Mutations in an antibody Fv modelled against ribosomal protein bL9

Target, large ribosomal subunit protein bL9 from Candidatus Moranbacteria: MKIILLQNINSLGKAGDVKDVSEGYARNFLLPKKLAAVATEEAIRETEAKKSAEKAIENTQLEKLRQLAKKLKDHKIILKSRAKGKKLFGSITVKNIIAEMEKADLAVSEKSIIIKEAIKKTGEYEIKIVLAPGIETKIKLEVTGE

Starting antibody Fv: VH: QVQLQESGPGLVKPSETLSLTCTVSGGKVIGFGILLGWIRQPPGKGLEWIGSIDDDDNPNYNPSLKSRVTISVDTSKNQFSLKMNSMTAADTAVYYCARLRITLFINGRIRSEISRAYWGQGTLVTVSS VL: QSALTQPPSVSGAPGQRVAISCTGSSANDFGRNAVHWYQQLPRTAPKLLIYGEGKRPSGVPDRFSGSQSGTSASLVITGLQPEDEADYFCQSFLGLLGELVFGTGTKVTVL

In silico complex, binder last:
Amino acid sequence: MKIILLQNINSLGKAGDVKDVSEGYARNFLLPKKLAAVATEEAIRETEAKKSAEKAIENTQLEKLRQLAKKLKDHKIILKSRAKGKKLFGSITVKNIIAEMEKADLAVSEKSIIIKEAIKKTGEYEIKIVLAPGIETKIKLEVTGE
Amino acid sequence: QVQLQESGPGLVKPSETLSLTCTVSGGKVIGFGILLGWIRQPPGKGLEWIGSIDDDDNPNYNPSLKSRVTISVDTSKNQFSLKMNSMTAADTAVYYCARLRITLFINGRIRSEISRAYWGQGTLVTVSS
Amino acid sequence: QSALTQPPSVSGAPGQRVAISCTGSSANDFGRNAVHWYQQLPRTAPKLLIYGEGKRPSGVPDRFSGSQSGTSASLVITGLQPEDEADYFCQSFLGLLGELVFGTGTKVTVL
């Protein structure tokens, strides 16, 4: 008996999945508890069409991220911060980097910027940007005293 | 700073076509991650999305309006436009243009958010004989 | 899908805390799609107030905060000020079609 899950069930699948289960399991447990609905031919086709369309949208977004990674590659930003000699008064934050990238019309999420060690000195840095699994790049950051 | 200004007729006769233009200044009309939208608000009521067009020239329209709406971009004039056919009294509203910056990020899967939004002042369009 | 559901109005005295709910249907997934909040003062365009997972654009006071989970989201205003009297709209995307959907709107009255 084919059913469509109405919610996530760890042992079975996720909401929206079409599963083939025993008739007893469906009729005595899943359907009465509203954990699933009967998967008619039309419901199955609609669910599959919806999943395919979502995948196409996701692929379009992945292509935009690849284009952004290409634009970002080796892009240089310059941050000026208060310093005494080479030592900054505070560290450079992800928000500081984002603000400078916005000025260049380059928008990325804070979660995409990887800073492993605090930037507390003037100098040149490479900043890793992870836009998606398998879509990564690096920008160049120059920190100067002001 | 990016600014938007709607222009077009304030009065439209029933069955006629509305044409509105949004002029963008202080920045390019389109670029990576930019979504250009038209939103309307009937007097005393909520906001209704009419449609939008992305940086790859792909439009997306409100299904209830799709048959009579066209959104287009003119990069040479730094403008984008709304054309809405077959106007009725129910289409009387303030019409807003918007330039939205979409930021993509990862949180388990690819997600999107509007990280910055610029709206025009709005223009009242009245549909009356 | 229809508009996101908001209470028609909320009120509070100056300095108090008010909260505005935003509820989608089962077709909405606020764990996946960001919820945005807009403030609309009388006779003005909406202004982006909250985006992403509770972020504020530059110039928005920190007394505005947002949260979202599942099909529910909330805007909280602490230390309510007279100038906060406005209409507030939530907004999200419908997943597959990428449609923008707005909430029904909430009028905040400062007593």
């Amino acid at each position: 008996m084919k059913i469509i899950l109405l919610q996530n069930i760890n042992s079975l699948g996720k909401a929206g999945d079409v599963k083939d289960v025993s008739e007893g399991y469906a009729r005595n447990f899943l359907l009465p508890k509203k954990l699933a609905a009967v998967a008619t031919e039309e419901a199955i086709r609609e669910t599959e069409a919806k999943k395919s369309a979502e995948k196409a949208i996701e692929n379009t977004q992945l292509e935009k991220l690849r284009q952004l990674a290409k634009k970002l590659k080796d892009h240089k930003i310059i941050l000026k911060s208060r310093a005494k000699g080479k030592k900054l008064f505070g560290s450079i934050t992800v928000k500081n980097i984002i603000a400078e990238m916005e000025k260049a019309d380059l928008a990325v999420s804070e979660k995409s910027i990887i800073i492993k060690e605090a930037i507390k000195k003037t100098g040149e840095y490479e900043i890793k940007i992870v836009l998606a699994p398998g879509i990564e790049t690096k920008i160049k950051l120059e920190v100067t005293g002001e | 700073q990016v600014q938007l200004q709607e222009s077009g007729p304030g009065l439209v006769k029933p069955s006629e076509t509305l044409s509105l233009t949004c002029t963008v200044s202080g920045g390019k009309v389109i670029g990576f991650g930019i979504l250009l939208g038209w939103i309307r608000q009937p007097p005393g009521k909520g906001l209704e999305w009419i449609g939008s067009i992305d940086d790859d020239d792909n439009p997306n329209y409100n299904p209830s309006l799709k048959s009579r709406v066209t959104i287009s971009v003119d990069t040479s004039k730094n403008q984008f436009s709304l054309k809405m056919n077959s106007m009725t009294a129910a289409d009387t509203a303030v019409y807003y243009c918007a330039r939205l910056r979409i930021t993509l990020f990862i949180n388990g899967r690819i997600r999107s958010e509007i990280s910055r939004a610029y709206w025009g002042q709005g223009t009242l369009v009245t549909v009356s004989s | 899908q229809s508009a996101l559901t908001q209470p028609p109005s909320v009120s509070g005295a100056p300095g108090q805390r008010v909260a505005i709910s935003c509820t989608g249907s089962s077709a909405n997934d606020f764990g996946r799609n960001a919820v945005h909040w807009y403030q609309q003062l009388p006779r003005t365009a909406p202004k982006l107030l909250i985006y992403g997972e509770g972020k504020r654009p530059s110039g928005v006071p920190d007394r505005f905060s947002g949260s979202q989970s599942g099909t529910s989201a909330s805007l909280v205003i602490t230390g309510l000020q007279p100038e906060d009297e406005a209409d507030y709209f939530c907004q999200s995307f419908l997943g597959l079609l990428g449609e923008l959907v707005f909430g029904t709107g909430t009028k905040v009255t400062v007593l």

The site on the target comprised helical residues (I57, E58, Q61, L62, K64, L65, Q67, L68, K71, E102 and K111), loop residues (D105, A107, V108, S109 and P133) and the strand residues L131 and A132. All structures and binding effects described here came from computation, and none was measured.

Residues were numbered sequentially along each chain, not by an antibody numbering scheme. Antibody residues are labelled heavy-chain or light-chain. Each variant was made from the baseline, the best design up to that point, and compared with it. The first baseline was the starting Fv, which could not be placed reliably on the target.

1. The predicted effect of heavy-chain F32Y on binding was neutral. The mutation added a hydroxyl to an aromatic ring in CDR-H1. Neither the phenylalanine nor the tyrosine version had a dependable position on the target, so no contacts could be compared. The starting Fv remained the baseline.

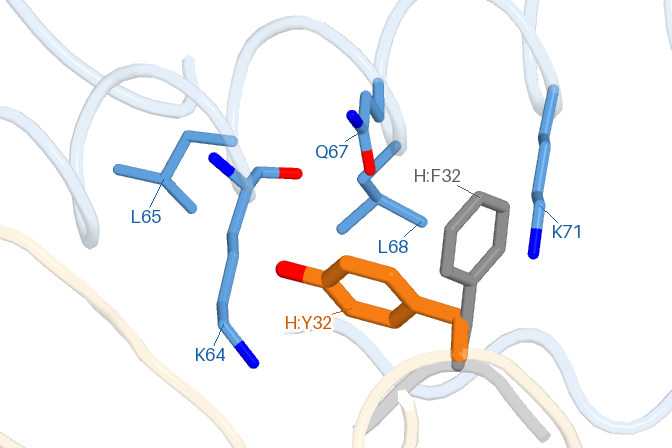
Heavy-chain F32Y near target K64, L65, Q67, L68 and K71, with the old side chain in gray, the new one in orange and target residues in blue. The close-ups each come from a single predicted structure, whose polar contacts are dashed; the discussion ignores those that don't recur across predictions.

2. In terms of predicted binding, heavy-chain R101Y + F105L was a step backward from the baseline. In CDR-H3, a positive charge gave way to an aromatic ring, and another ring to a smaller aliphatic side chain. The binding geometry was uncertain before and after, so the loss could not be traced to a contact or to either mutation. Both were discarded.

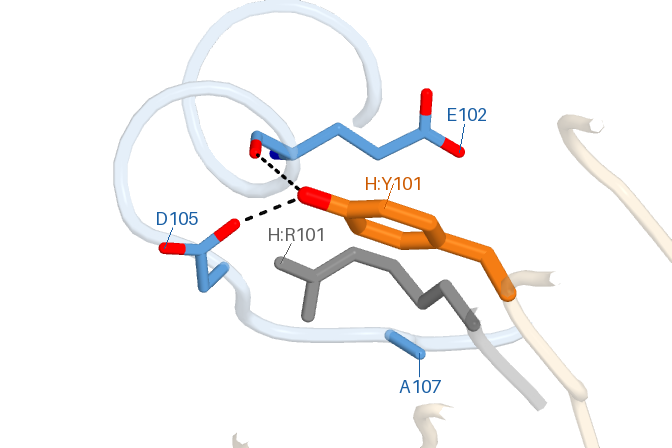
Heavy-chain R101Y with target E102, D105 and A107.

3. Following heavy-chain R101T, the Fv was expected to bind about as tightly as the baseline. A short, neutral side chain replaced the long, charged one in CDR-H3, and the complex remained poorly defined. The result therefore said little about what this position would need in a settled interface. The mutation was not kept.

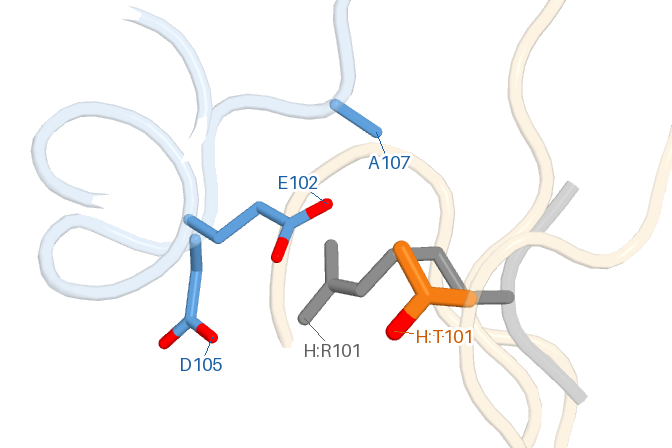
Heavy-chain R101T with target E102, D105 and A107.

4. Under light-chain G95N, predicted binding was improved. The Fv now took up a definable position on the target, although the new asparagine in CDR-L3 made no persistent contact with it. Direct contacts thus did not explain the gain. Glycine allows unusual backbone freedom, and replacing it may have steadied the loop or its neighbours. This variant became the baseline.

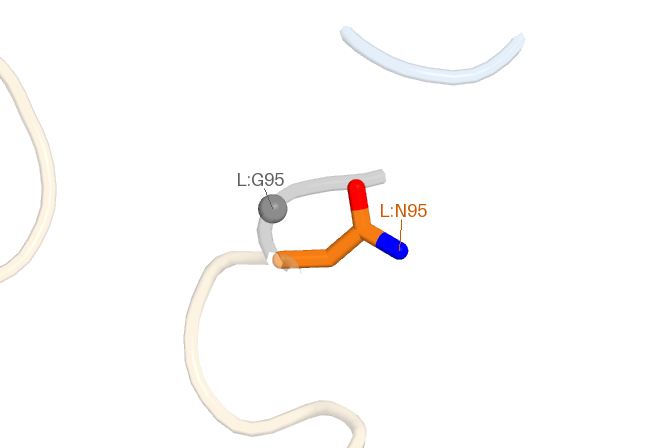
Light-chain G95N, with no target residue close enough to be drawn.

5. Computed binding by the light-chain N28L variant resembled that of the baseline. This CDR-L1 position had no stable contact with the target as either a polar asparagine or a nonpolar leucine. The added hydrophobic surface apparently had no partner on the target, and the asparagine was retained.

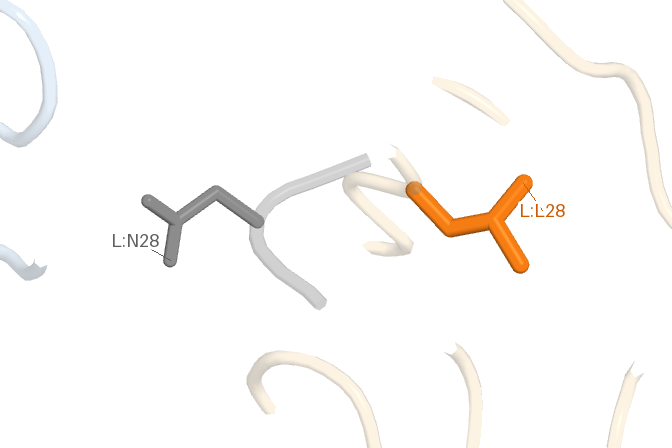
Light-chain N28L, with the old binder laid onto the new pose and no target residue close enough to be drawn.

6. The Fv bearing heavy-chain I102F was predicted to stick to the target less well than the baseline. The isoleucine, in CDR-H3, had only grazed target A107, yet with phenylalanine the Fv could no longer be placed reliably. So slight a contact hardly accounted for the loss. The larger, rigid ring may instead have disturbed the shape of the loop. The mutation was rejected.

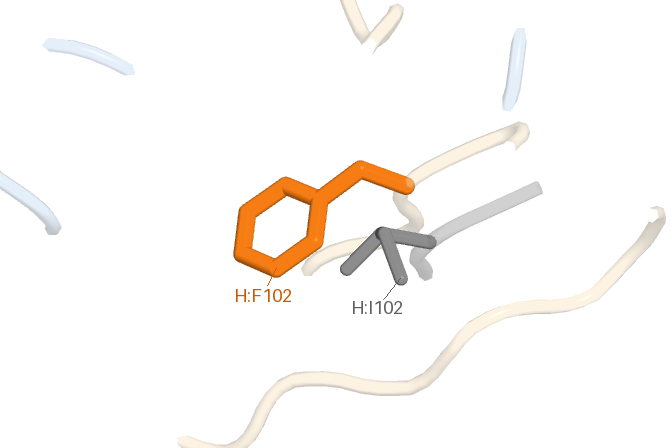
Heavy-chain I102F, with no target residue close enough to be drawn.

7. The predicted effect of heavy-chain F32W + R101E + I110H, together with light-chain R32M, was strongly negative. In the baseline, heavy-chain F32 lay against target Q67, L68 and K71. Heavy-chain R101 formed a salt bridge with target D105 and rested on A107, while heavy-chain I110 covered target Q61 and L62. Light-chain R32 only brushed target E54.

The variant had no well-defined binding geometry. Tryptophan may have been too bulky for the helix face, glutamate may have been repelled by target D105, and histidine was a more polar partner for target L62. The individual contributions could not be separated, and all four mutations were dropped.

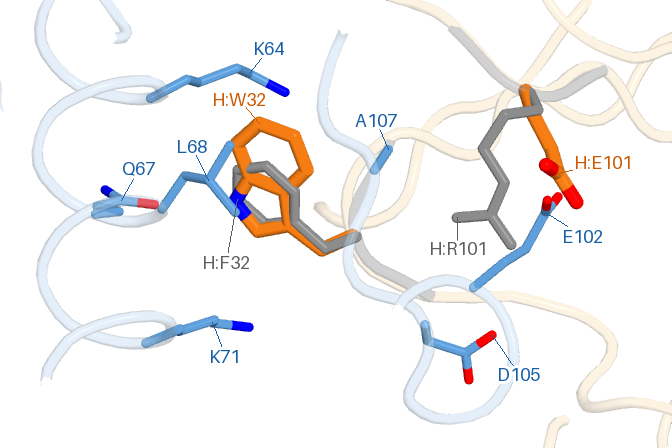
Heavy-chain F32W + R101E, with the variant laid onto the earlier design's pose, near target K64, Q67, L68, K71, E102, D105 and A107.

8. In terms of predicted binding, heavy-chain L104A lost ground to the baseline. The leucine in CDR-H3 had nestled against target L65, and shortening it to a methyl group left the placement of the Fv uncertain. Because this was the only mutation, it suggested that the leucine pair was a hydrophobic anchor that alanine was too short to maintain. The leucine was retained.

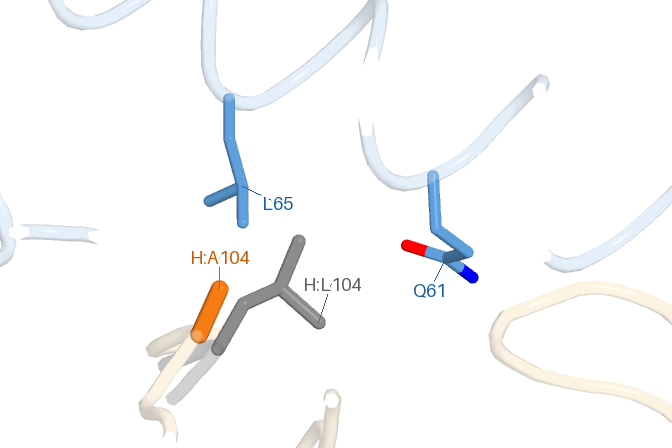
Heavy-chain L104A with target Q61 and L65.

9. Following heavy-chain T103I + light-chain L96S, the Fv was expected to bind more tightly. Heavy-chain T103 in CDR-H3 had contacted target V108 and S109, and isoleucine kept both contacts while also reaching A107. It preserved the branched shape of threonine but offered more nonpolar surface, which plausibly suited the alanine and valine of this target loop. In CDR-L3, light-chain L96 had leaned on target I57, whereas serine made no lasting contact. Neither mutation was tested alone, so the gain belonged to the pair, which entered the baseline.

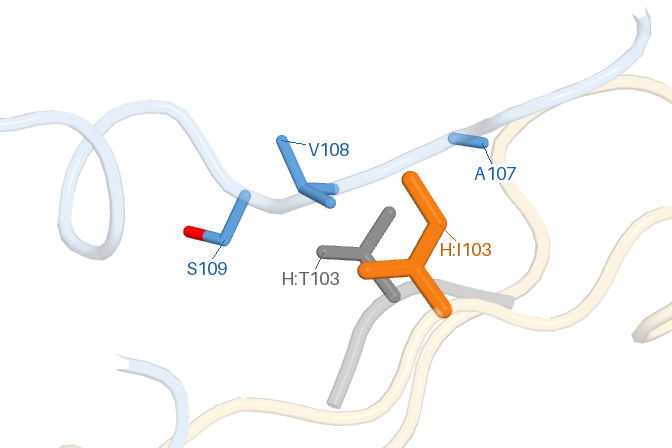
Heavy-chain T103I with target A107, V108 and S109.

10. Under heavy-chain G31S, modelled binding was improved. The glycine in CDR-H1 had made no consistent contact, while serine came lightly against target D105. A small hydroxyl-bearing side chain is a reasonable neighbour for aspartate, although no hydrogen bond was established. The light contact, a less flexible backbone or both may have produced the gain. The mutation was carried forward.

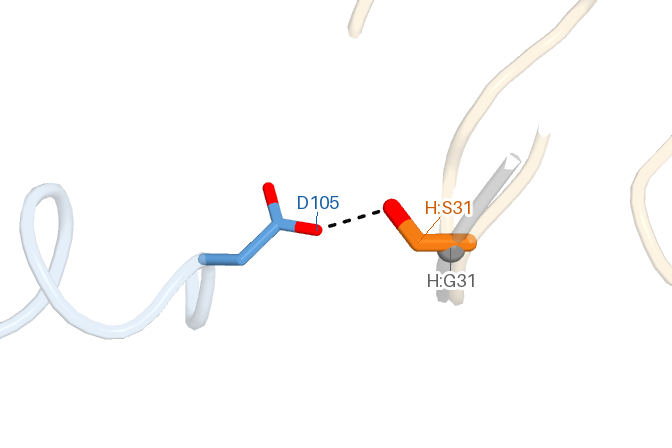
Heavy-chain G31S with target D105.

11. Predicted binding by the heavy-chain I34V + R101Q + I106V + N107D variant surpassed that of the baseline. In CDR-H3, heavy-chain N107 had only skimmed target K111, whereas the similarly sized, negatively charged aspartate formed a salt bridge with it. Heavy-chain V106 lay against target A132 and P133, as isoleucine had. Heavy-chain Q101 still rested on target A107 but gave up the salt bridge that arginine had made with D105. Heavy-chain position 34, in CDR-H1, stayed out of steady contact, and the unchanged light-chain R32 gained a contact with target I57.

The new salt bridge was a plausible source of the gain, but no variant isolated it. The bridge to target D105 appeared dispensable, at least in this combination. All four mutations joined the baseline.

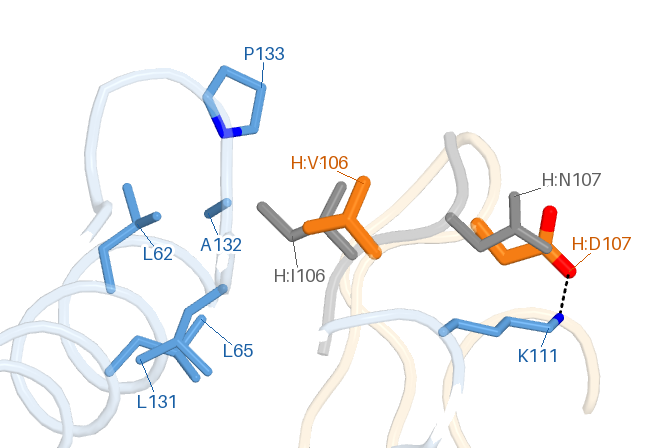
Heavy-chain I106V + N107D with target L62, L65, K111, L131, A132 and P133.

12. The Fv bearing heavy-chain E113S was predicted to stick to the target about as well as the baseline. Neither side chain at this CDR-H3 position engaged the target consistently. Elsewhere, light-chain K55 gained a salt bridge with target E110, and heavy-chain L104 lost its contact with target K64. These shifts may have offset each other or simply mattered little. The baseline was unchanged.

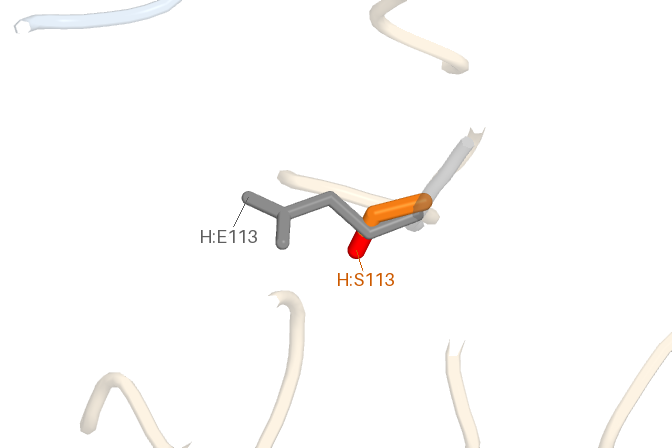
Heavy-chain E113S, with no target residue close enough to be drawn.

13. The computed effect of heavy-chain R116H on binding was neutral. The arginine in CDR-H3 had formed a salt bridge with target E102, which the shorter, largely uncharged histidine only just reached. The bridge therefore seemed to contribute little, as is common for ion pairs exposed to water. The arginine stayed.

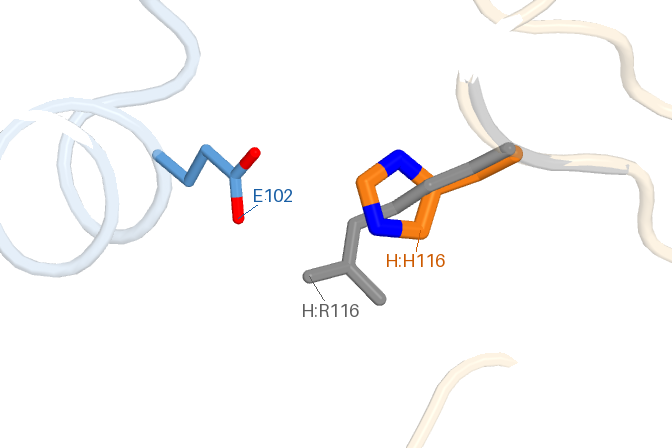
Heavy-chain R116H with target E102.

14. In terms of predicted binding, heavy-chain S112L + E113S was neither a gain nor a loss. Both original CDR-H3 residues had lacked a steady partner on the target. The new leucine made glancing contact with target Q61, and the new serine made none that persisted. As in variant 12, light-chain K55 paired with target E110, but here light-chain R32 lost its contact with target I57. A marginal contact with a polar glutamine probably buried too little of the leucine to help. Neither mutation was adopted.

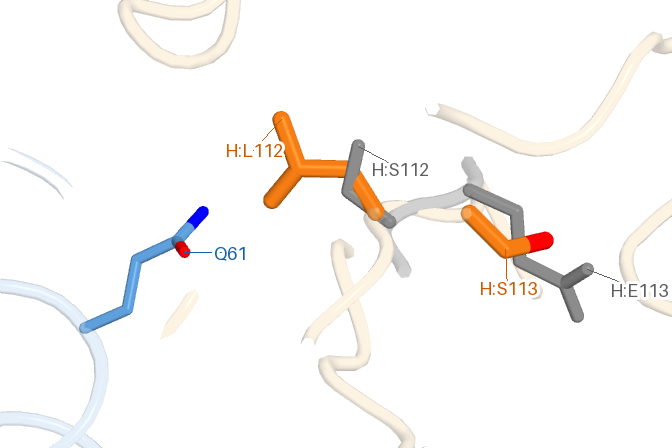
Heavy-chain S112L + E113S with target Q61.

15. Following heavy-chain F105E + I110Q, the Fv was expected to bind less tightly. In CDR-H3, heavy-chain F105 had lain across target S109 and K111. Glutamate stayed against K111, formed a salt bridge with it and hydrogen-bonded to S109. Heavy-chain I110 had fitted against target Q61 and L62, whereas glutamine only brushed E58 and Q61. Light-chain R32 also lost its contact with target I57.

The added polar interactions apparently did not make up for the lost nonpolar packing, perhaps because polar groups must shed water to enter an interface. The loss could not be assigned to either mutation alone, and both were rejected.

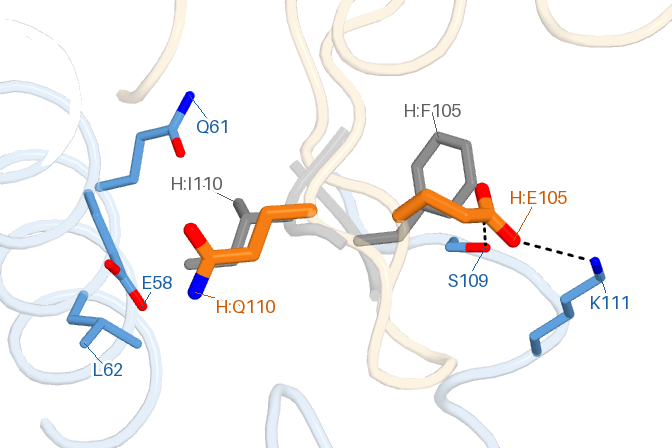
Heavy-chain F105E + I110Q with target E58, Q61, L62, S109 and K111.

16. Under light-chain G54S, predicted binding was preserved. This CDR-L2 position held no regular contact with the target before or after the mutation. Unlike the glycine replacements in variants 4 and 10, it brought no evident benefit, and it was not kept.

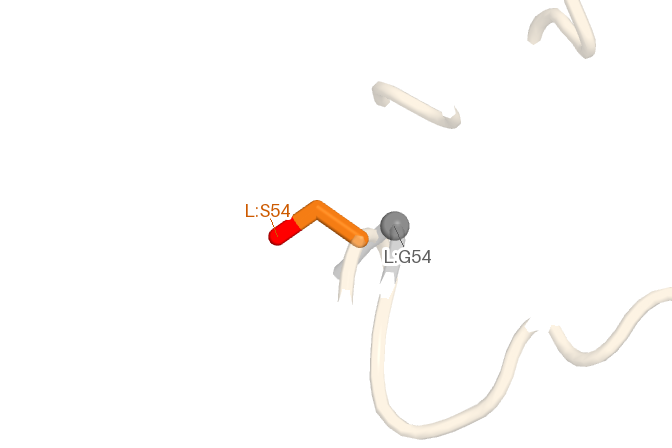
Light-chain G54S, with no target residue close enough to be drawn.

The best design overall was variant 11, which carried heavy-chain G31S + I34V + R101Q + T103I + I106V + N107D and light-chain G95N + L96S. Its predicted binding was far better than that of the starting Fv, and its interface was modelled with moderate confidence.

Final antibody Fv: VH: QVQLQESGPGLVKPSETLSLTCTVSGGKVISFGVLLGWIRQPPGKGLEWIGSIDDDDNPNYNPSLKSRVTISVDTSKNQFSLKMNSMTAADTAVYYCARLQIILFVDGRIRSEISRAYWGQGTLVTVSS VL: QSALTQPPSVSGAPGQRVAISCTGSSANDFGRNAVHWYQQLPRTAPKLLIYGEGKRPSGVPDRFSGSQSGTSASLVITGLQPEDEADYFCQSFLNSLGELVFGTGTKVTVL

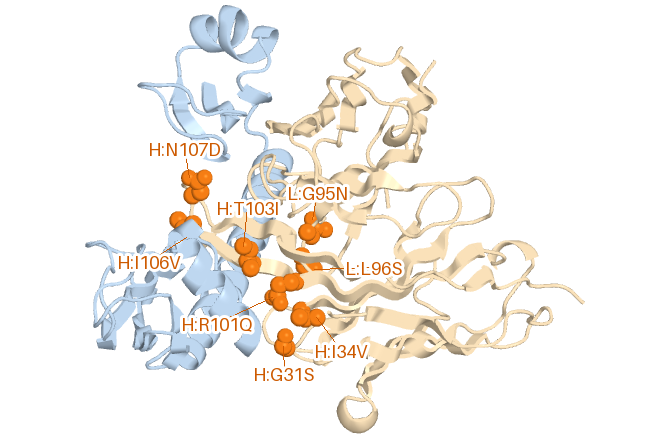
The whole final complex, with the target in pale blue, the binder in pale orange and the side chains that differ from the start as orange spheres.

Against this target, the predictions favored a largely nonpolar CDR-H3 supported by CDR-H1. On the target helix, heavy-chain L104 met Q61, K64 and L65, heavy-chain I110 met Q61 and L62, and the ring of heavy-chain F32 covered K64, Q67, L68 and K71. Beside that helix, heavy-chain I103 lay on target A107 and S109, heavy-chain F105 on S109 and K111, and heavy-chain V106 on A132 and P133. The clearest single case was for a full-sized hydrophobic side chain at heavy-chain position 104, while support for the others came from contacts and combined mutations.

Around this core, the favored design set acidic residues against target lysines, with heavy-chain D107 at K111 and heavy-chain D55 and D56 in CDR-H2 at K64, although those two aspartates were never varied. It also had a small polar serine at heavy-chain position 31 beside target D105, a neutral glutamine at heavy-chain position 101 against target A107, and asparagine rather than glycine at light-chain position 95. The contacts of heavy-chain R116 with target E102 and light-chain R32 with target I57 appeared less important.

The predictions disfavored shortening heavy-chain L104, placing phenylalanine at heavy-chain position 102, and making heavy-chain F105 and I110 polar together, even in return for a hydrogen bond and a salt bridge.